Client: The target is a peptidase S53 activation domain-containing protein from Bacillales, possibly just one domain of it: MDKNLVRVPGSERAALPNAKKEDLADPNEKLLVTIVVRRPSTTAKLNSMIEKATNGPLSECGHLSREEFASNHGANLNDLKKVEEFVKKQGLEVKDINITAGTVILAGTVDKFSTAFGVELAHYEHPDFTYRGRTGHVHVPEELADIVEALNR

The starting minibinder is: MRPVIVFEFDDGDIVELIRDIDKGTFSLRAFNMLGEFVEERDLTERQYYNLRILGPRLSRKVVPLTYPN

The two are predicted to dock like this:
Amino acid sequence: MDKNLVRVPGSERAALPNAKKEDLADPNEKLLVTIVVRRPSTTAKLNSMIEKATNGPLSECGHLSREEFASNHGANLNDLKKVEEFVKKQGLEVKDINITAGTVILAGTVDKFSTAFGVELAHYEHPDFTYRGRTGHVHVPEELADIVEALNR
Amino acid sequence: MRPVIVFEFDDGDIVELIRDIDKGTFSLRAFNMLGEFVEERDLTERQYYNLRILGPRLSRKVVPLTYPN
């Protein structure tokens, strides 16, 4: 039993104004959820570009492809491997990994997501509509706390 | 007169290269994938023209040079 789950900074949610919590979400319902993984900053990308623009004729940069540049400033592969290993252990399926955007798309059931990330999903009734949501924080193992920036639907 | 060329990168970041003809200056503005302003930075003339070459190679989209009044 891994008791080292920690809160992901910035993940706290509250119910929408005037919404009331109703029943828990169906544990067998299938969801797609996106994990956002840390990446080098936009400033770091700019510094790299300006350095290349400073240091010489751009004909020497002819073998740096757009894909290589995007990959060099995308998510760290070891970080992505750690995330992938964790979610597979939780019984979630990895549908897509986008290194450039730092995103991992997961498929699974409500119960698997709830257990993996320490959340409770419920239906909420707002005067104008009903939605599935949660309150509180998303949780991950401590090893992933500095790696995972967000979970989005 | 400030001609502008825009590069959009694969992760959604945007860079604008700006030449201010009246002041004789060159600069860059950057926005992240959420459309938020990140920074503006002065460029040398050499950097500007080298980025005119490098930017299209590294971006997924280029908005051609425009001359806003």
């Amino acid at each position: 039993m891994d008791k080292n789950l920690v809160r992901v900074p910035g993940s706290e949610r509250a119910a929408l104004p005037n919404a009331k919590k109703e029943d828990l979400a169906d544990p067998n319902e299938k969801l797609l959820v996106t994990i956002v993984v840390r990446r080098p900053s936009t400033t770091a990308k700019l510094n790299s570009m300006i350095e290349k623009a400073t240091n010489g004729p751009l004909s020497e940069c002819g073998h740096l492809s757009r894909e290589e540049f995007a990959s060099n400033h995308g998510a760290n592969l070891n970080d992505l491997k750690k995330v992938e290993e964790f979610v597979k252990k939780q019984g979630l399926e990895v549908k897509d990994i986008n290194i450039t955007a730092g995103t991992v798309i997961l498929a699974g059931t409500v119960d698997k997501f709830s257990t993996a990330f320490g959340v409770e999903l419920a239906h909420y009734e707002h005067p104008d509509f009903t939605y599935r949501g949660r309150t509180g924080h998303v949780h991950v193992p401590e090893e992933l706390a500095d790696i995972v920036e967000a979970l989005n639907r | 007169m400030r001609p502008v060329i825009v590069f959009e990168f694969d992760d959604g970041d945007i860079v604008e290269l700006i030449r201010d003809i009246d002041k004789g200056t060159f600069s860059l503005r950057a926005f992240n994938m959420l459309g938020e302003f990140v920074e503006e930075r002065d460029l040398t003339e050499r950097q500007y023209y080298n980025l005119r070459i490098l930017g299209p190679r590294l971006s997924r989209k280029v908005v051609p040079l425009t001359y806003p009044n």

Consultant: All the structures and binding effects we discuss are predicted by computation, not measured.

Client: The first trial is Q47->I, in the binder's helix, where the glutamine hydrogen-bonds to target T54. What happens?

Consultant: Predicted binding is unchanged, so the starting design remains the parent, the best design so far. Isoleucine only grazes target I50, A53 and T54. Binder R46 picks up a hydrogen bond to the T54 backbone, which may offset the lost one.

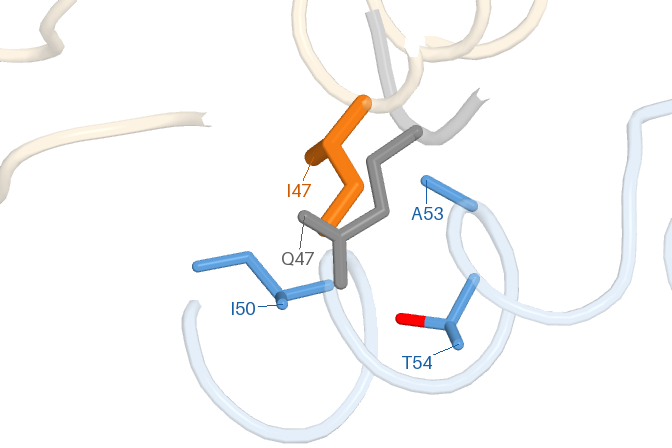
Q47->I beside target I50, A53 and T54, with the old side chain gray, the new one orange and target residues blue. Throughout, dashed lines are the polar contacts of just the one model drawn; the text goes by what most predictions agree on, which may be fewer bonds.

Client: What about L58->R? This leucine in the binder's helix rests against target L64 and F69.

Consultant: The variant ranks far worse and is dropped. It has no reliable predicted pose, so its contacts can't be read. Forcing a charge against two greasy side chains probably disrupts an important hydrophobic patch.

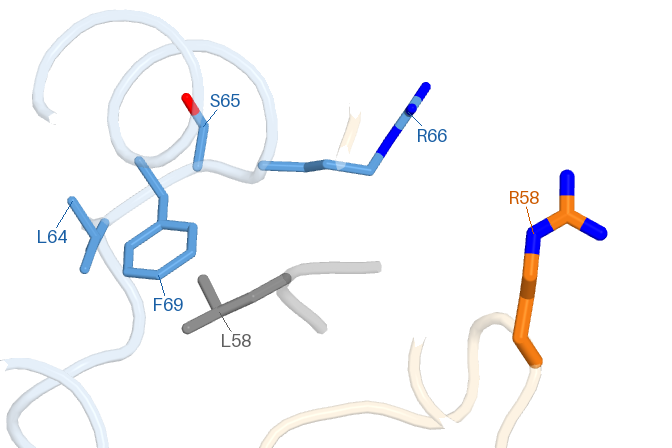
L58->R laid onto the parent's pose, near target L64, S65, R66 and F69.

Client: In the same helix, binder L51 lies against target M49 and A53. How does L51->V fare?

Consultant: It ranks about the same, and the parent stays. The shorter valine hardly reaches either residue, but binder L54 now meets target A53 and binder L58 meets M49. The neighbors seem able to make up the difference.

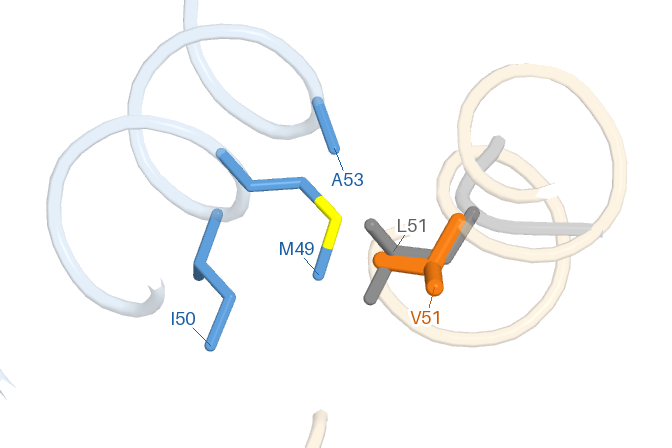
L51->V with target M49, I50 and A53.

Client: Binder L54, also helical, only skims target M49, K52, A53 and L58. What does L54->K do?

Consultant: It is expected to be a weaker binder, so leucine stays. The lysine reaches target C61 but forms no salt bridge. A positive charge may sit poorly beside a largely nonpolar surface and the target's own K52.

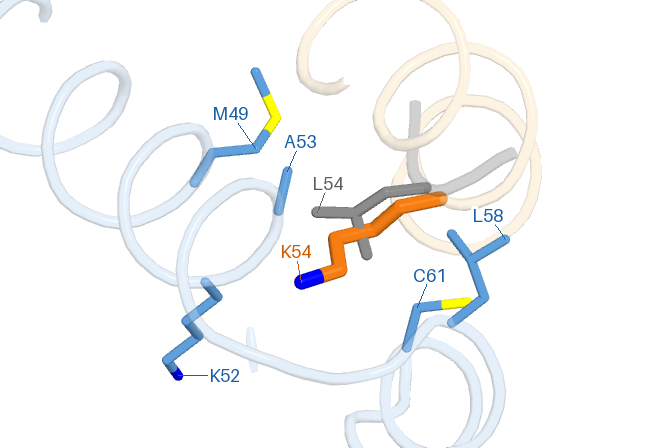
L54->K among target M49, K52, A53, L58 and C61.

Client: And L34->F, in a binder loop where the leucine has no lasting contact with the target?

Consultant: Predicted binding is improved, and this becomes the parent. The phenylalanine settles against V36 on a target strand. Its larger ring appears to reach a nonpolar spot that leucine could not hold.

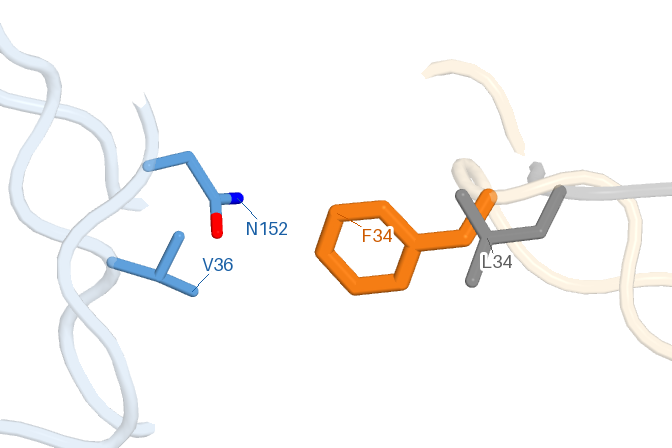
L34->F near target V36 and N152.

Client: Next is V15->F, on the binder's second strand. The valine just brushes target L46.

Consultant: This ranks higher and is carried forward. The ring lies across T42, K45, L46 and M49 on a target helix. It probably fills space that valine left open, covering both hydrophobic side chains and the carbon stem of the lysine.

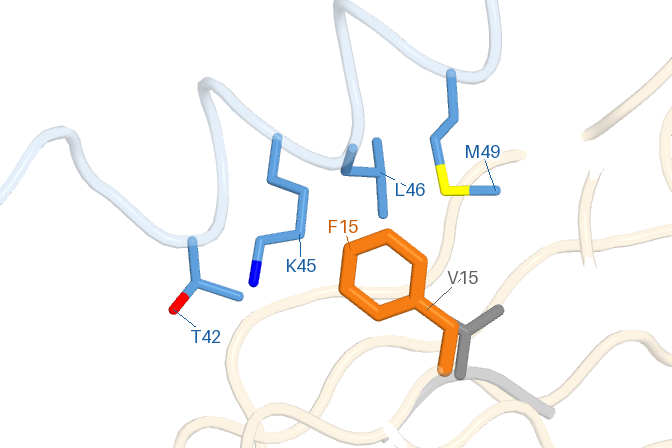
V15->F with target T42, K45, L46 and M49.

Client: Binder Y67, on the fifth strand, makes no steady target contact. Does Y67->E matter?

Consultant: Predicted binding is reduced, so the swap is discarded. Glutamate doesn't engage the target either, and the contacts offer no explanation. An effect on the binder's own fold or charge is possible.

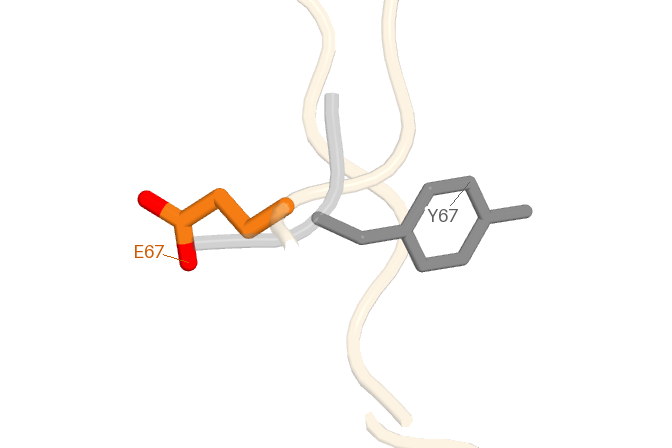
Y67->E, with no target residue close enough to draw.

Client: How about I18->V, L28->V and D42->P together, all in binder strands? L28 touches target L46 and I50, while the other two have no regular contact.

Consultant: The combination ranks better, and all three swaps enter the parent. V28 keeps target L46 but lets go of I50, and V18 and P42 stay off the interface. Elsewhere, binder L54 gains target M49 and binder D10 regains A70, while binder F15 loses T42. The binder may seat a little differently, but no single swap can be credited.

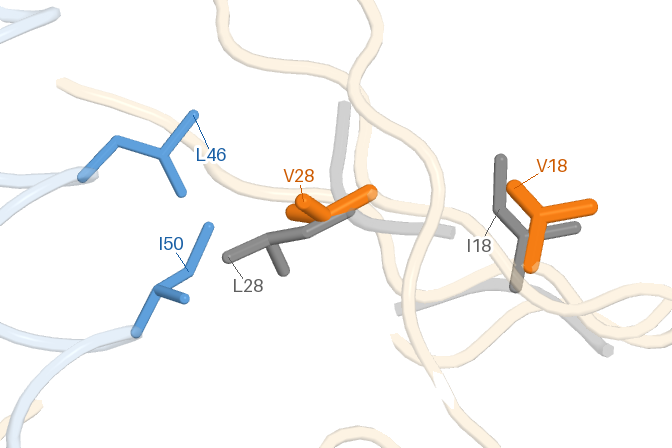
L28->V and I18->V, with target L46 and I50.

Client: Binder F15 now covers target K45, L46 and M49. What comes of F15->H?

Consultant: A much weaker binder is expected, and phenylalanine is retained. Histidine touches the same residues, though binder F34 loses target V36. A smaller, polar ring is probably a poor match for this greasy surface, so reaching it is not enough.

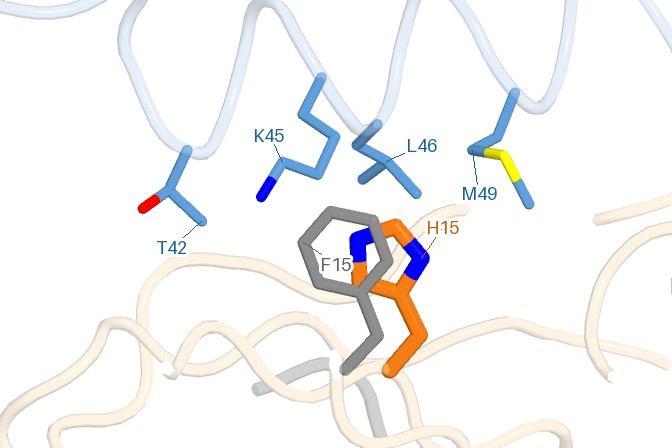
F15->H with target T42, K45, L46 and M49.

Client: Take N32->Q, R41->W and R46->H in the binder. Loop residue N32 grazes target T42, and helical R46 grazes T54 and G56. R41, on the fourth strand, lies along target L46 and I50 and hydrogen-bonds to N47.

Consultant: That set ranks far lower and is rejected. Q32 and H46 remain marginal, while W41 keeps only target I50. Arginine offers both a carbon stem for packing and a polar tip for N47, so losing it is a plausible cause, though the other swaps may contribute.

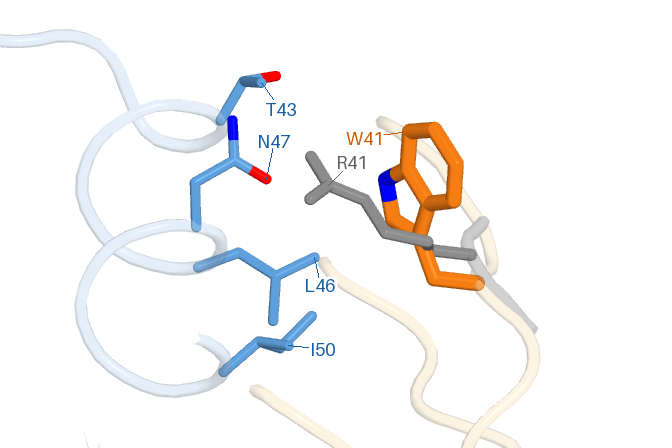
R41->W beside target T43, L46, N47 and I50.

Client: What if binder N32, with its faint contact to target T42, is changed alone, as N32->F?

Consultant: Predicted binding is sharply reduced, so asparagine stays. The ring merely skims target R39 and T42, and nearby binder F34 loses V36. Asparagine often supports tight turns, so the swap may distort the loop that presents F34.

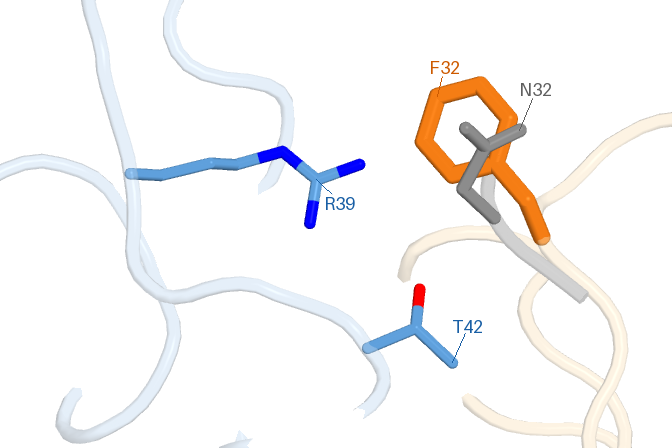
N32->F near target R39 and T42.

Client: The next trial combines E16->N in the binder's second strand, P56->A in its helix and V63->T in its fifth strand. None has a steady target contact.

Consultant: The ranking is essentially unchanged, and the parent stands. The new residues also stay clear of the target. Some packing shifts elsewhere, with binder L54 trading target M49 for A53, to no apparent net effect.

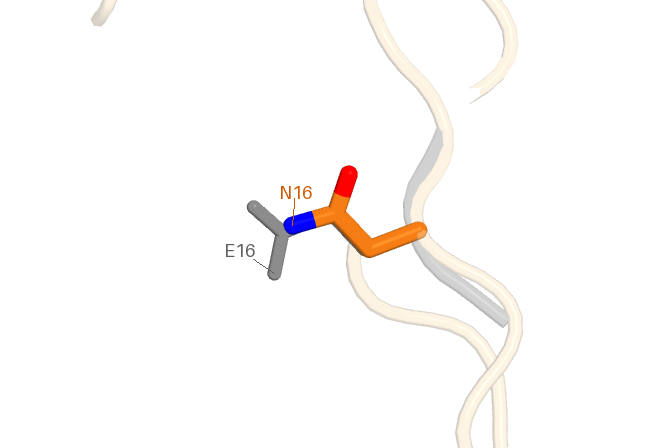
E16->N, with no target residue within drawing range.

Client: What about D11->Y, N32->I and L43->V, all in binder loops? D11 forms salt bridges with target R39 and K45 and touches T100. N32 brushes target T42, and L43 rests on I50.

Consultant: This variant ranks far worse, and none of it is kept. Y11 lies against target K45 and F69 without the salt bridges, I32 meets T42, and V43 still reaches I50. Binder D13 also loses its bridge to R39, and F34 loses V36. Weakened charge pairing is a likely cost, but a disturbed loop at binder position 32 could matter too.

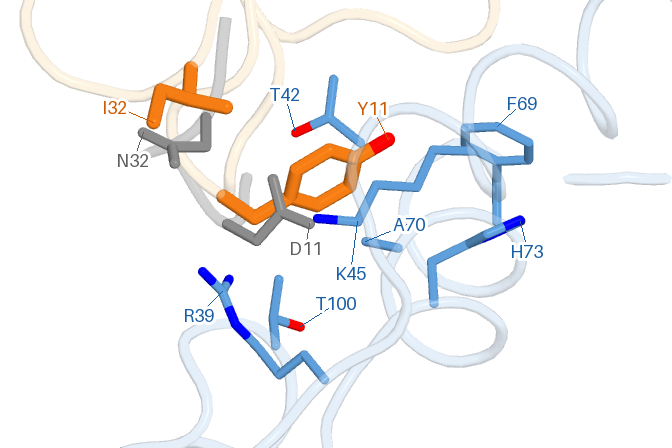
D11->Y and N32->I, with target residues including R39, T42, K45 and F69.

Client: Now I14->T, F15->Y and R57->K. Binder I14 has no lasting contact, F15 sits on target K45, L46 and M49, and R57, in the binder's helix, grazes target G62 and R66.

Consultant: Predicted binding is greatly reduced, so the parent is kept. Y15 preserves the ring's contacts and adds target T42, including a hydrogen bond to its backbone. T14 stays away from the target, and K57 remains peripheral. Burying a hydroxyl might cost more than that bond returns, but the three effects can't be separated.

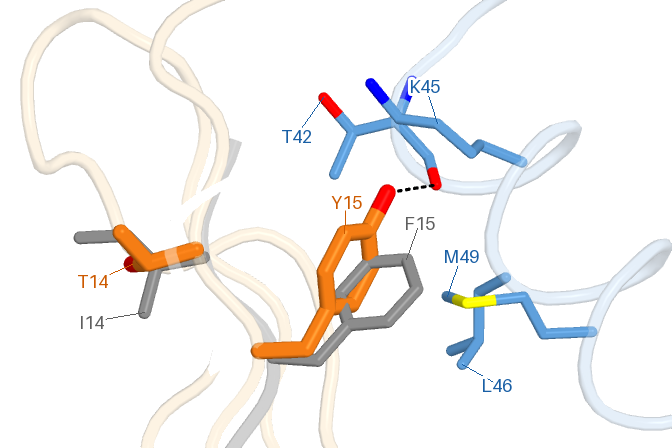
F15->Y and I14->T, with target T42, K45, L46 and M49.

Client: And F15->L by itself, at that same spot over target K45, L46 and M49?

Consultant: It ranks much lower, so F15 stays. Leucine holds target L46 and M49 but loses K45. Taken with valine and histidine, this suggests that the site wants a side chain both broad and nonpolar, which phenylalanine supplies.

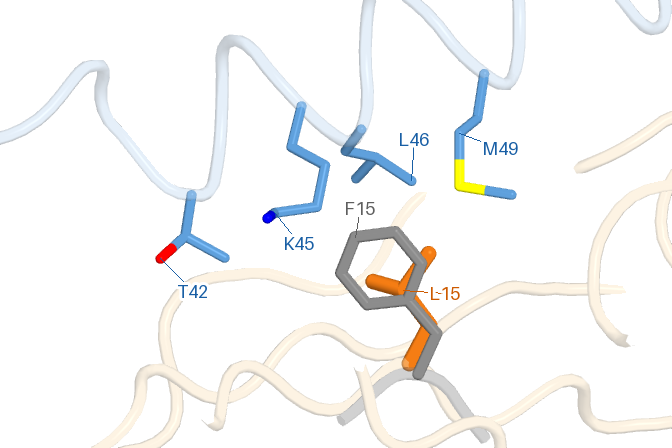
F15->L with target T42, K45, L46 and M49.

Client: How do R41->E, L43->R and L54->F do together? Binder R41 contacts target L46, N47 and I50, binder L43 touches I50, and binder L54 lies against M49 and K52.

Consultant: The result is expected to be a far weaker binder and is set aside. No trustworthy pose emerges, so the new contacts are unknown. Changing both residues that cover target I50, one from greasy to charged, could be responsible, though the added bulk at binder position 54 can't be excluded.

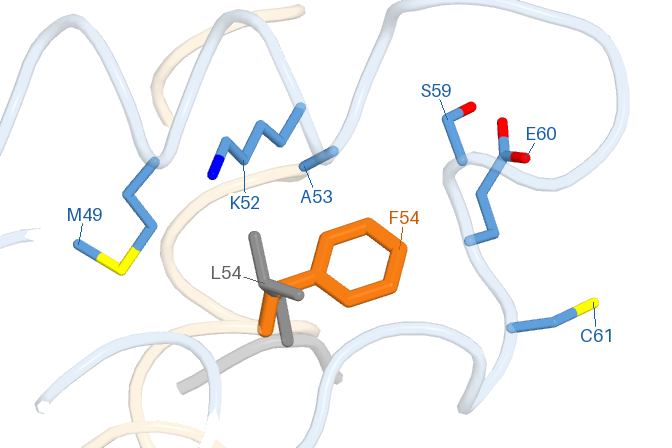
L54->F with target M49, K52, A53, S59, E60 and C61.

Client: Then I14->V, E16->N and V63->T, all binder strand positions without steady target contacts?

Consultant: Predicted binding is improved, making this the parent. None of the new residues engages the target, although binder R46 gains a hydrogen bond to the target's T54 backbone and binder D10 loses A70. The effect is presumably indirect. E16->N and V63->T were neutral alongside P56->A, which hints at a role for I14->V without isolating it.

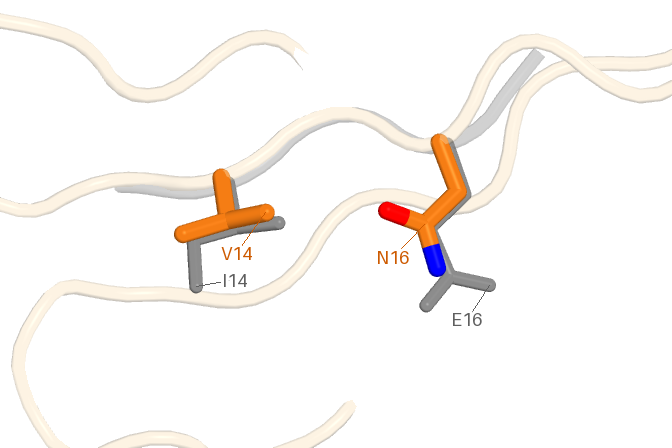
I14->V and E16->N, with no target residue near enough to show.

Client: What of M33->A, R60->K and Y67->F? Binder loop residue M33 skims target R39, A101 and T103. On the binder's fifth strand, R60 skims target R66, and Y67 has no regular contact.

Consultant: They rank far worse together and are not adopted. A33 only brushes target R39, K60 still grazes R66, and F67 stays off the interface. Binder D13 loses its bridge to R39, F34 loses V36, and binder R46 loses its bond to T54. Methionine may help brace the loop carrying F34, but no swap is tested alone.

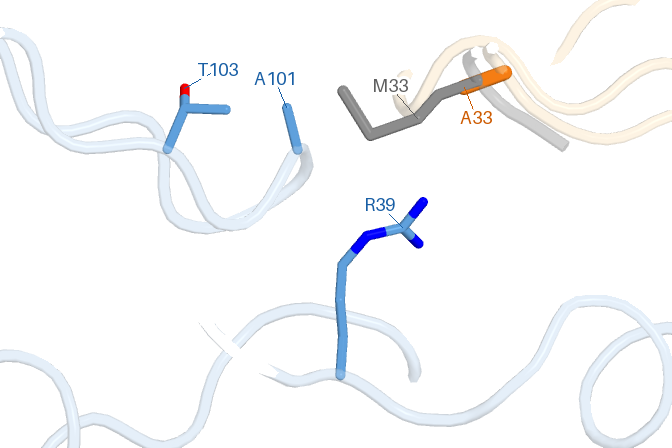
M33->A near target R39, A101 and T103.

Client: Which design comes out best overall?

Consultant: The one carrying I14->V, V15->F, E16->N, I18->V, L28->V, L34->F, D42->P and V63->T. It ranks far higher than the start, and its interface is predicted with confidence.

Its sequence is: MRPVIVFEFDDGDVFNLVRDIDKGTFSVRAFNMFGEFVEERPLTERQYYNLRILGPRLSRKVTPLTYPN

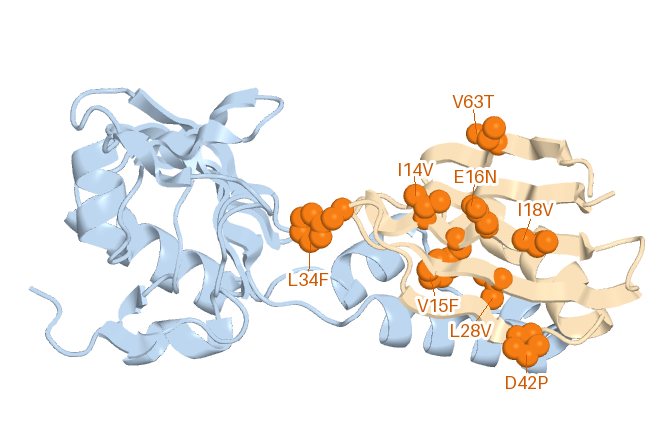
The final complex, with the target pale blue, the binder pale orange and side chains that differ from the start as orange spheres.

Client: So what does this target want from a binder?

Consultant: The predictions favor nonpolar cover along the target helix bearing L46, M49, I50 and A53, extending to L64 and F69. Binder F9, F15, V28, L43, L51, L54 and L58 provide it. Phenylalanine is the preferred residue tried at binder position 15, and another at 34 reaches target V36.

Around that core, the modelled interface uses acidic binder residues: D11 and D13 for target R39 and K45, and D10 for target R66. Hydrogen bonds run from binder D13 to target T42, E39 to T43, R41 to N47, and N50 and R46 to the backbone at A53 and T54. Binder positions 47 and 51 tolerate isoleucine and valine, respectively.

The predictions argue against positive charges at binder positions 54 and 58, smaller or more polar residues at 15, phenylalanine at 32 and glutamate at 67. More tentatively, since the evidence comes from combined swaps, they favor leaving binder D11, M33 and R41 alone.